Student: The target is D,D-heptose 1,7-bisphosphate phosphatase.

Target sequence: MRKAVFLDRDGVINENVDDLISPDQFRMFPEAPKAILSLHEAGYLIIVVTNQPSIAKGFCTMDDIKRIHKKMEKELLREGARVDAIYVCPHHPEKGHSGEIKELKIDCDCRKPKPGLLLGAMREHDIDPKKSYMVGDSLSDIAAGKEAGCVTILLKKGGGAKTVHKKMTIHMPDFTVHDLTEAASVILKKSS

Starting minibinder: MTRYYHRRLSVAGRRAPVDVEVTPIDPGAPNPRQRLRLRVRYDGRVQDFTESAENMQAVEDFIN

This is the structural model for those sequences.
């Protein structure tokens, strides 16, 4: 079975924006490419798991999200880094947004804090959760990682863009660090 | 203004008594969503989370 580092996108790889719907709004943290490269060189699959409720709210399309991810991948590649897969949840359970996409306004199984994106990736890539990490900046990331059986790392640098939801289970992270550089150091030290 | 909650919340898969301290972050900043420090005290541990809310009702819905 493989080992992986699951990464939230917003607040982990790039700066938080309330509704990041265009490549022009995407600003990668300068430390992210080097941190991702070091993890990949240590034999970890690098898998992005991201909630993108802006799709369900009607603010953007999946094609807009794909354009953002193409920019992200291009910027990583310039520094020799890459991600192995990107998993997106387009759903939002709360109704009432003007212009919303009603078919996506559901209580799905994939939206963090539920572990569905992580579990799906684990099946597709033969990943052992006990050898794997979830790195995020919010309650929902820690909960999803814990429920998937990963070691959890909370980043403080990116925080503040994720909206609380009434059914979330609180999970205490295994590690709390400032940024992705420190997260990579924790992961690499523990695996050595 | 810091608000204190003593509630039974789901923590680590079990509902338990939890102390939650909610403190607005930068309340004067031009921000479309209110940013919050959530300080959770549970089982002798203290953990801070940084989250956001559309309004205080969303916070109360989460806590209650």
């Amino acid at each position: 079975m493989r080992k992986a580092v699951f990464l939230d996108r917003d607040g982990v790889i790039n700066e938080n924006v309330d509704d990041l719907i265009s490549p022009d709004q995407f600003r990668m943290f300068p430390e992210a490419p080097k941190a991702i490269l070091s993890l990949h060189e240590a034999g970890y699959l690098i898998i992005v798991v991201t909630n993108q409720p802006s799709i369900a709210k009607g603010f953007c399309t999946m094609d807009d999200i794909k354009r953002i991810h193409k920019k992200m991948e291009k910027e990583l590649l310039r520094e020799g880094a890459r991600v192995d897969a990107i998993y997106v949840c387009p759903h939002h359970p709360e109704k009432g947004h003007s212009g919303e996409i009603k078919e996506l306004k559901i209580d799905c199984d994939c939206r963090k804090p539920k572990p569905g994106l992580l579990l799906g990736a684990m099946r597709e890539h033969d990943i052992d959760p006990k050898k794997s990490y979830m790195v995020g900046d919010s309650l929902s990331d820690i909960a999803a990682g814990k429920e998937a059986g990963c070691v959890t790392i909370l980043l403080k640098k990116g925080g503040g863009a994720k909206t609380v939801h009434k059914k979330m289970t609180i999970h205490m992270p295994d590690f709390t660090v400032h940024d992705l550089t420190e997260a990579a150091s924790v992961i690499l030290k523990k695996s050595s | 203004m810091t608000r204190y909650y003593h509630r039974r919340l789901s923590v680590a898969g079990r509902r338990a008594p939890v102390d939650v301290e909610v403190t607005p972050i930068d309340p004067g900043a031009p921000n479309p969503r209110q940013r919050l420090r959530l300080r959770v005290r549970y089982d002798g541990r203290v953990q801070d989370f940084t989250e956001s809310a559309e309004n205080m009702q969303a916070v109360e819905d989460f806590i209650n």

Tutor: All structures and binding effects here are computed predictions, not laboratory measurements.

Student: The first design has R33E and Q47K. Binder R33 sits in a loop near the like-charged target K57, while strand residue Q47 rests on target M172 and P173 and hydrogen-bonds to T176. Improvement or regression?

Tutor: A large predicted regression, with no reliable bound structure. Glutamate might relieve the repulsion, but lysine cannot accept a hydrogen bond as glutamine can. Either change could be responsible.

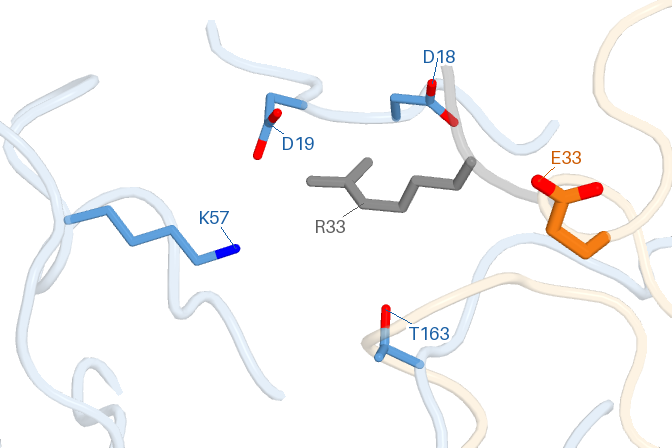
R33E laid onto the starting pose near target D18, D19 and K57, with the old side chain gray, the new orange and target residues blue. In every panel, a dashed line is a polar contact in that particular model; the description keeps to bonds found in a majority of the models.

Student: Does Q47L alone, replacing that same glutamine, make a weaker or stronger partner?

Tutor: Much weaker, it appears, as the model finds no convincing placement. Leucine could suit the nonpolar target M172 and P173, but cannot hydrogen-bond to T176, which suggests that this bond matters.

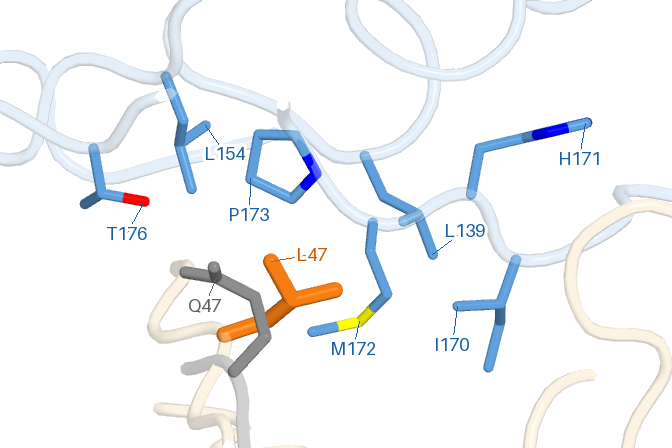
Q47L beside target M172, P173 and T176.

Student: Next come R33M and E51D. Binder E51, on the same strand as Q47, lies against target S138, L139 and V164 and hydrogen-bonds to the L139 backbone. Does the binder stick better?

Tutor: No, predicted binding is far worse and the pose is uncertain. Aspartate keeps the charge but may be too short to reach that backbone. Losing binder R33 could also contribute.

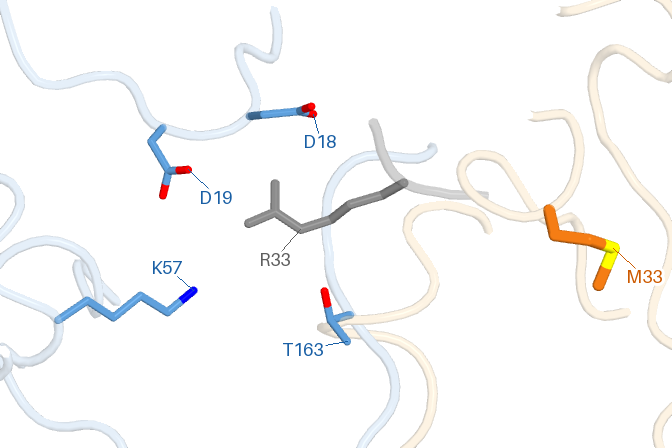
R33M laid onto the starting pose near target D18, D19 and K57.

Student: Binder A12, in a loop, makes a backbone hydrogen bond with target I170, and strand residue Y42 has no lasting contact. Do A12D and Y42F improve or spoil binding?

Tutor: They improve it in the prediction, and this becomes the incumbent. Binder D12 keeps the I170 bond, rests against target M172 and hydrogen-bonds to its backbone. Binder V11 also meets M172, while F42 stays out of steady contact. A polar side chain may anchor this loop better than alanine, though the changes are not separated.

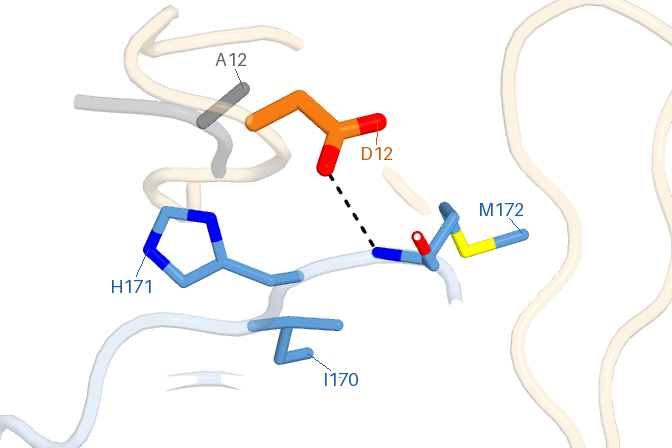
A12D beside target I170, H171 and M172.

Student: Binder strand residue L38 grazes target L139 and V164, and helix residue F62 covers both, plus H165, M168 and I170. Should L38F with F62N bind worse than the incumbent?

Tutor: Yes, it is predicted to. Binder F38 reaches target V164 and M168, and binder I63 meets M168, but N62 touches only H165 and K166, and binder V11 loses M172. A small polar residue probably leaves this hydrophobic patch poorly covered despite the ring added nearby.

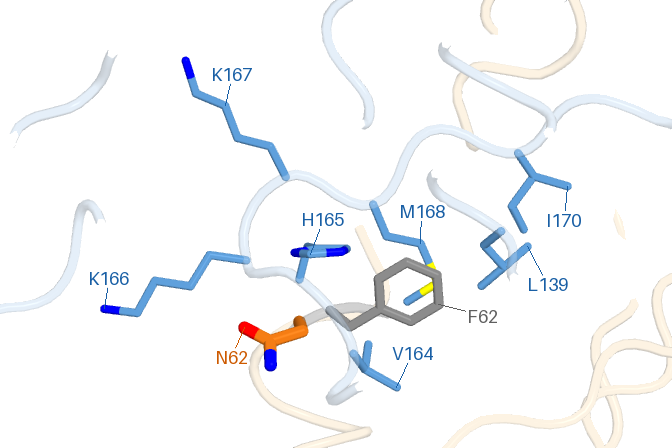
F62N among target L139, V164, H165, K166, M168 and I170.

Student: Binder strand residue L9 just brushes target I170, and D12 holds I170 and M172. What is the impact of L9M with D12Q?

Tutor: Negligible, most likely, so the incumbent stays. In the model, binder M9 settles on target I170, and Q12 keeps both hydrogen bonds and adds contact with H171, while binder V11 loses M172. A negative charge at binder position 12 seems dispensable here.

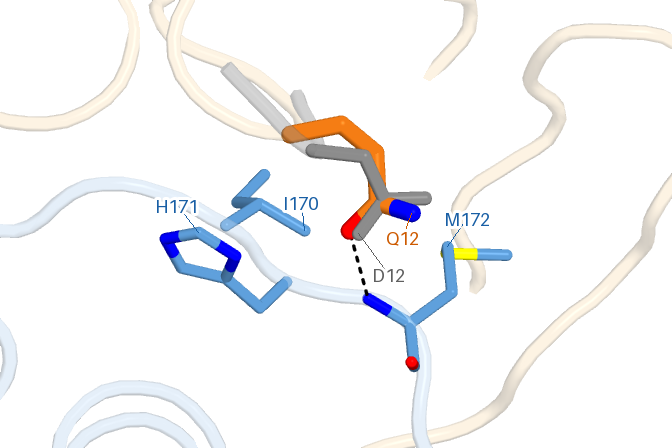
D12Q beside target I170, H171 and M172.

Student: L38K and E51Y replace the binder leucine bordering target L139 and V164 and the glutamate bonded to the L139 backbone. Improvement or regression?

Tutor: A large predicted regression, without a trustworthy complex. Lysine brings charge to a hydrophobic patch, and tyrosine may be too bulky for the glutamate's place. Either could explain it.

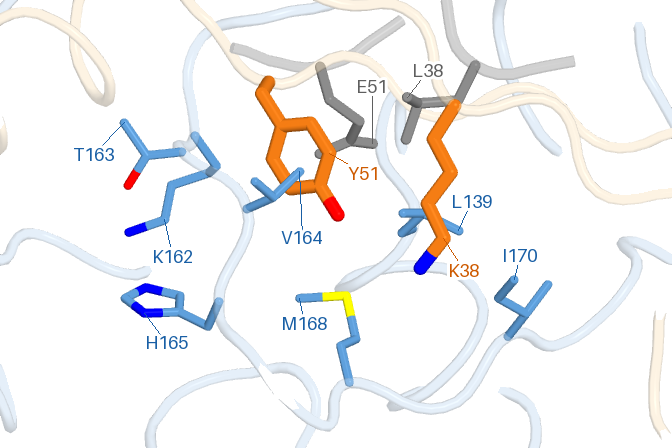
E51Y and L38K laid onto the incumbent's pose near target L139, V164 and M168.

Student: Binder F49, on the strand with Q47, nestles among target L139, L154, I170 and P173, and D12 bonds to I170 and M172. Is D12S with F49M weaker or stronger?

Tutor: Much weaker, it appears, with no well-defined binding mode predicted. Flexible methionine may fill that hydrophobic site less well than a flat ring, and serine may fall short of target M172.

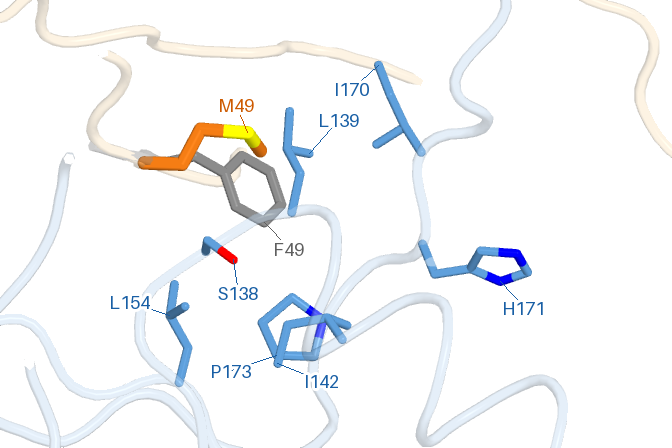
F49M laid onto the incumbent's pose among target L139, L154, I170 and P173.

Student: Binder A58, in the helix, has only marginal contact with target V164. Does A58S make the binder stick better?

Tutor: No, predicted binding is far worse, and the placement becomes unreliable. Serine is more polar and less helix-favoring than alanine, but so faint a contact does not explain the drop.

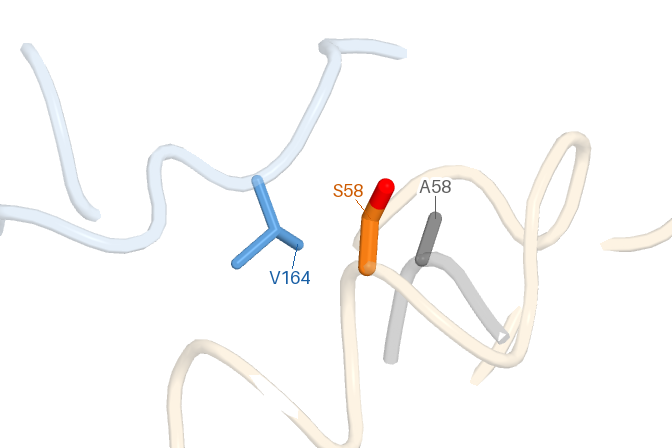
A58S near target V164.

Student: D12R and Q47H alter the binder residues on either side of target M172, the second also bonded to T176. Do they improve or spoil binding?

Tutor: They spoil it badly in the prediction, leaving no credible complex. Arginine reverses the charge and adds bulk, while a rigid histidine may miss target T176. Their effects cannot be separated.

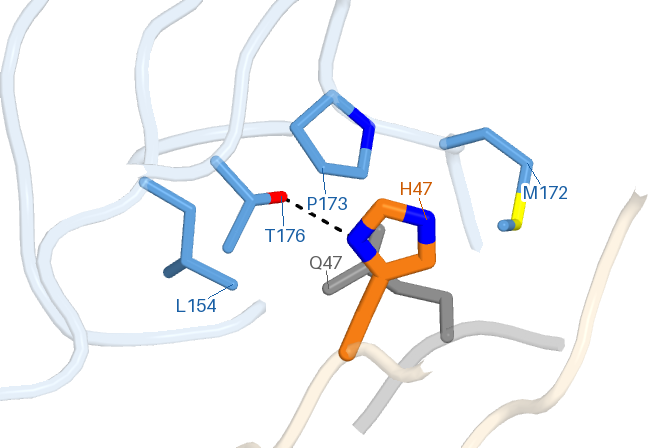
Q47H beside target M172, P173 and T176.

Student: Binder strand residue S52 pairs with the backbone of target K162 and V164, hydrogen-bonds to the G160 backbone and touches T163. Should S52Q bind worse?

Tutor: No, about the same is predicted, and the incumbent stays. Binder Q52 exchanges the G160 and T163 contacts for packing against target A161. The backbone pairing survives, which probably explains the tolerance.

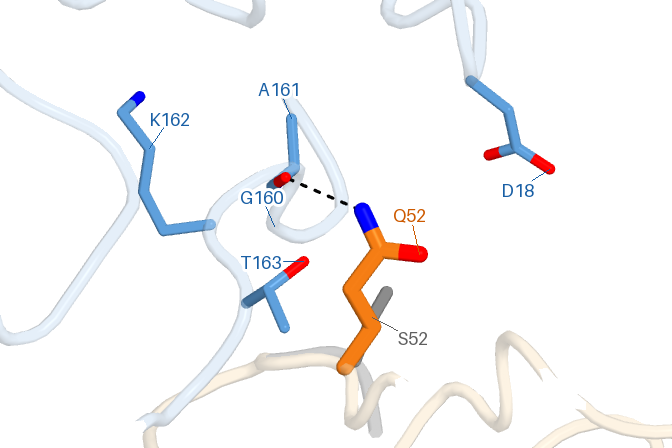
S52Q beside target G160, A161, K162 and T163.

Student: F49Q and F62L replace the binder rings that share target L139 and I170. What is their impact?

Tutor: Strongly negative, most likely, as the model cannot settle on a pose. Glutamine puts a polar group in a hydrophobic site, and leucine covers less surface than phenylalanine. Both plausibly erode the nonpolar core of the interface.

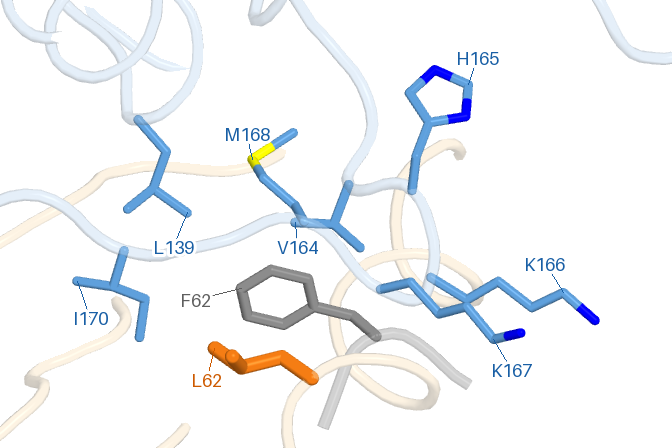
F62L laid onto the incumbent's pose near target L139, V164, H165, M168 and I170.

Student: D12Y and Q47D again replace the binder residues bonded to target M172 and T176. Improvement or regression?

Tutor: A large predicted regression, with the bound arrangement in doubt. Aspartate may be too short to reach target T176, and tyrosine may crowd the loop. Neither can be blamed alone.

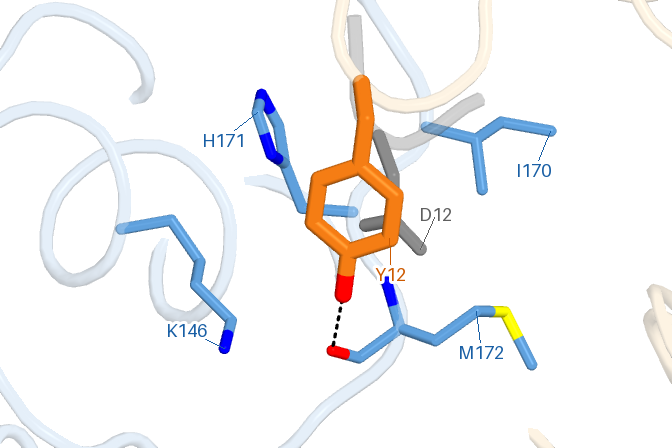
D12Y near target K146, I170, H171 and M172.

Student: Binder M1, at the start of the chain, has no steady contact with the target. Is M1Q weaker or stronger?

Tutor: Stronger, the prediction suggests, and it joins A12D and Y42F in the incumbent. Binder Q1 makes no steady contact either, so the interface does not explain the gain.

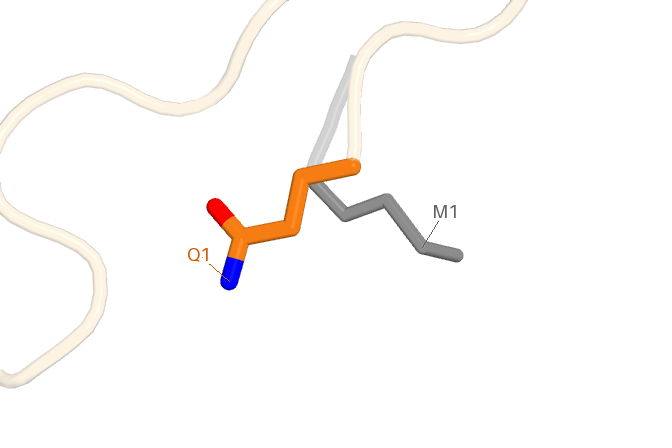
M1Q, with no target residue close enough to be drawn.

Student: Binder D12 bonds to target I170 and M172, and S52 to G160, K162 and V164. Do D12A and S52T make the binder stick better?

Tutor: No, predicted binding is worse. Binder T52 keeps its hydrogen bonds and adds contact with target A161. Binder A12 retains only the I170 backbone bond, and both it and V11 lose target M172. This undoes the contacts gained with A12D, making the alanine the likelier cause.

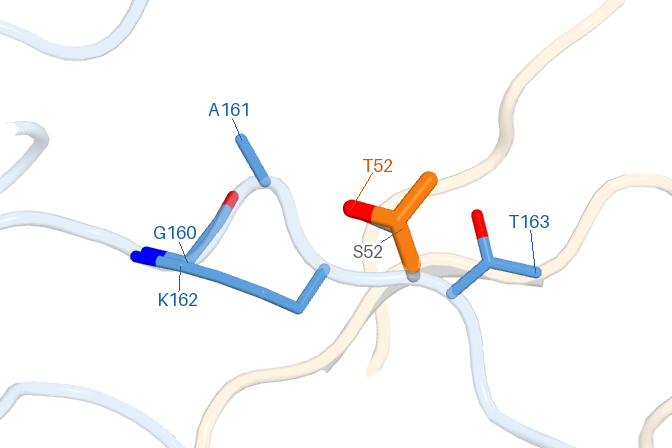
S52T beside target G160, A161, K162 and T163.

Student: Now S52Q and A58S come together, replacing the binder serine paired with target K162 and V164 and the alanine grazing V164. Do they improve or spoil binding?

Tutor: They improve it greatly in the prediction, and both enter the incumbent. Binder Q52 keeps the serine's hydrogen bonds and lies against target G160, A161 and T163, while S58 has no steady contact. Binder D12 gains a salt bridge with target K146 and a hydrogen bond to H171, and binder L9 meets I170. Binder R33 no longer sits by target K57, though R35 loses a bond to target G159 and F62 loses target L139.

These scattered effects suggest that the binder seats itself slightly differently. Neither change helped alone, although those designs lacked M1Q, so the benefit seems to depend on the combination.

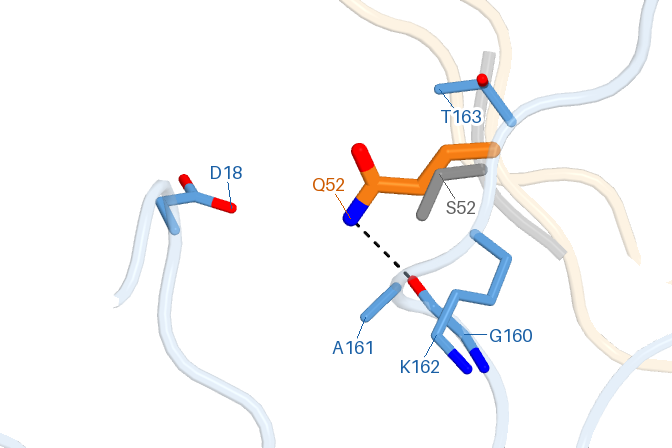
S52Q beside target G160, A161, K162 and T163.

Student: Binder E51 still touches target S138, L139 and V164 and bonds to the L139 backbone. Should E51M bind worse than the incumbent?

Tutor: Yes, far worse by prediction. Binder M51 keeps only target V164. Binder F62 regains target L139, but L9 loses I170 and D12 loses the K146 salt bridge. Methionine has the length without the carboxylate, so the backbone bond looks important. That also fits the designs with aspartate and tyrosine here.

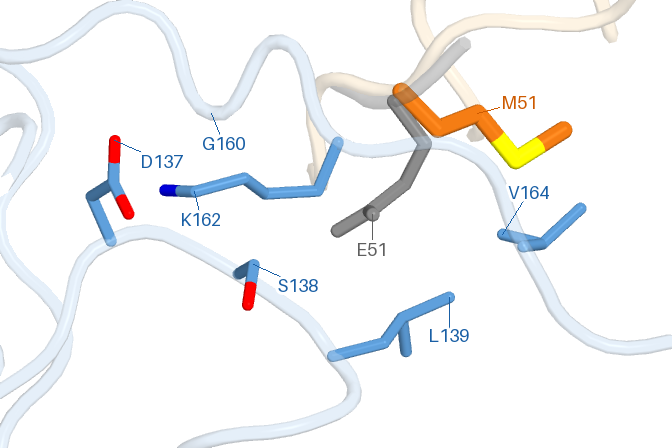
E51M near target S138, L139 and V164.

Student: Binder Q47 still rests on target M172 and P173 and bonds to T176. What is the impact of Q47E?

Tutor: Negative, most likely. In the model, binder E47 keeps those contacts and also packs against target T176, but farther along the strand binder T50 and Q52 lose their hydrogen bonds to target G160. The T176 bond alone is apparently not enough, and a charge beside this nonpolar surface may disturb how the strand sits.

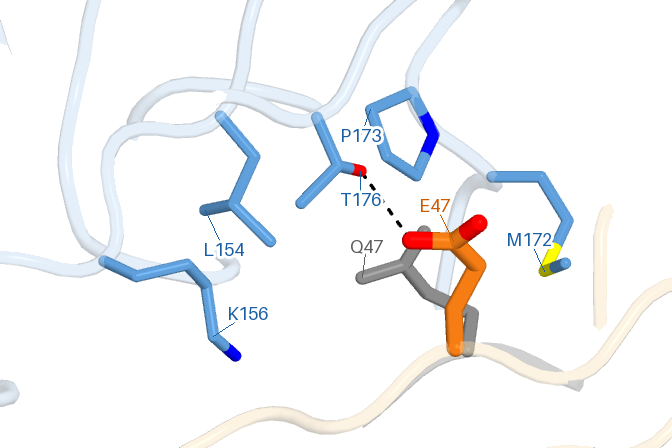
Q47E beside target L154, M172, P173 and T176.

Student: Which design is best overall?

Tutor: The one carrying M1Q, A12D, Y42F, S52Q and A58S. It is predicted to bind far better than the start, with a confidently modelled interface.

Final sequence: QTRYYHRRLSVDGRRAPVDVEVTPIDPGAPNPRQRLRLRVRFDGRVQDFTEQAENMQSVEDFIN

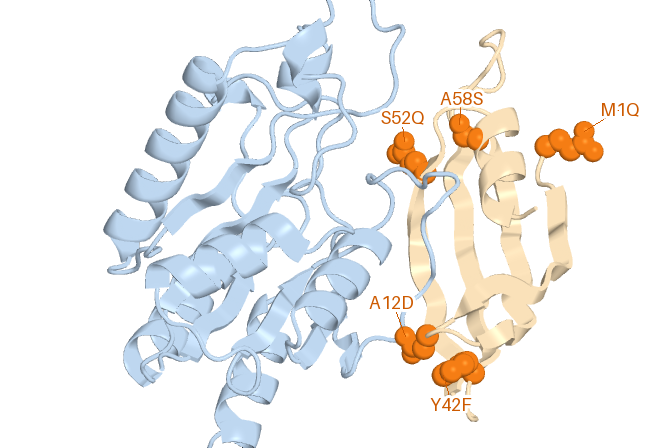
The final complex, with the target pale blue, the binder pale orange and side chains that differ from the start as orange spheres.

Student: What does this target want from a binder?

Tutor: The predictions favor backbone pairing around a hydrophobic core. Binder positions 10 and 12 pair with target I170, and positions 50 and 52 with G160, K162 and V164. Phenylalanine suits binder position 49, against target L139, L154, I170 and P173, and position 62, against V164, H165, M168 and I170. Designs replacing either ring fare worse, though each also carries another change.

The clearest polar preferences are glutamate at binder position 51, reaching the target L139 backbone, and neutral glutamine at 47, reaching T176. Binder position 12 favors a modest polar side chain that can bond to target M172, with aspartate also able to meet K146. Position 52 accepts serine or glutamine, and does best as glutamine alongside S58 and Q1.

The predictions argue against smaller or polar replacements for the rings, against removing the carboxylate at binder position 51, against charged or purely nonpolar residues at 47, and against making A58S on its own.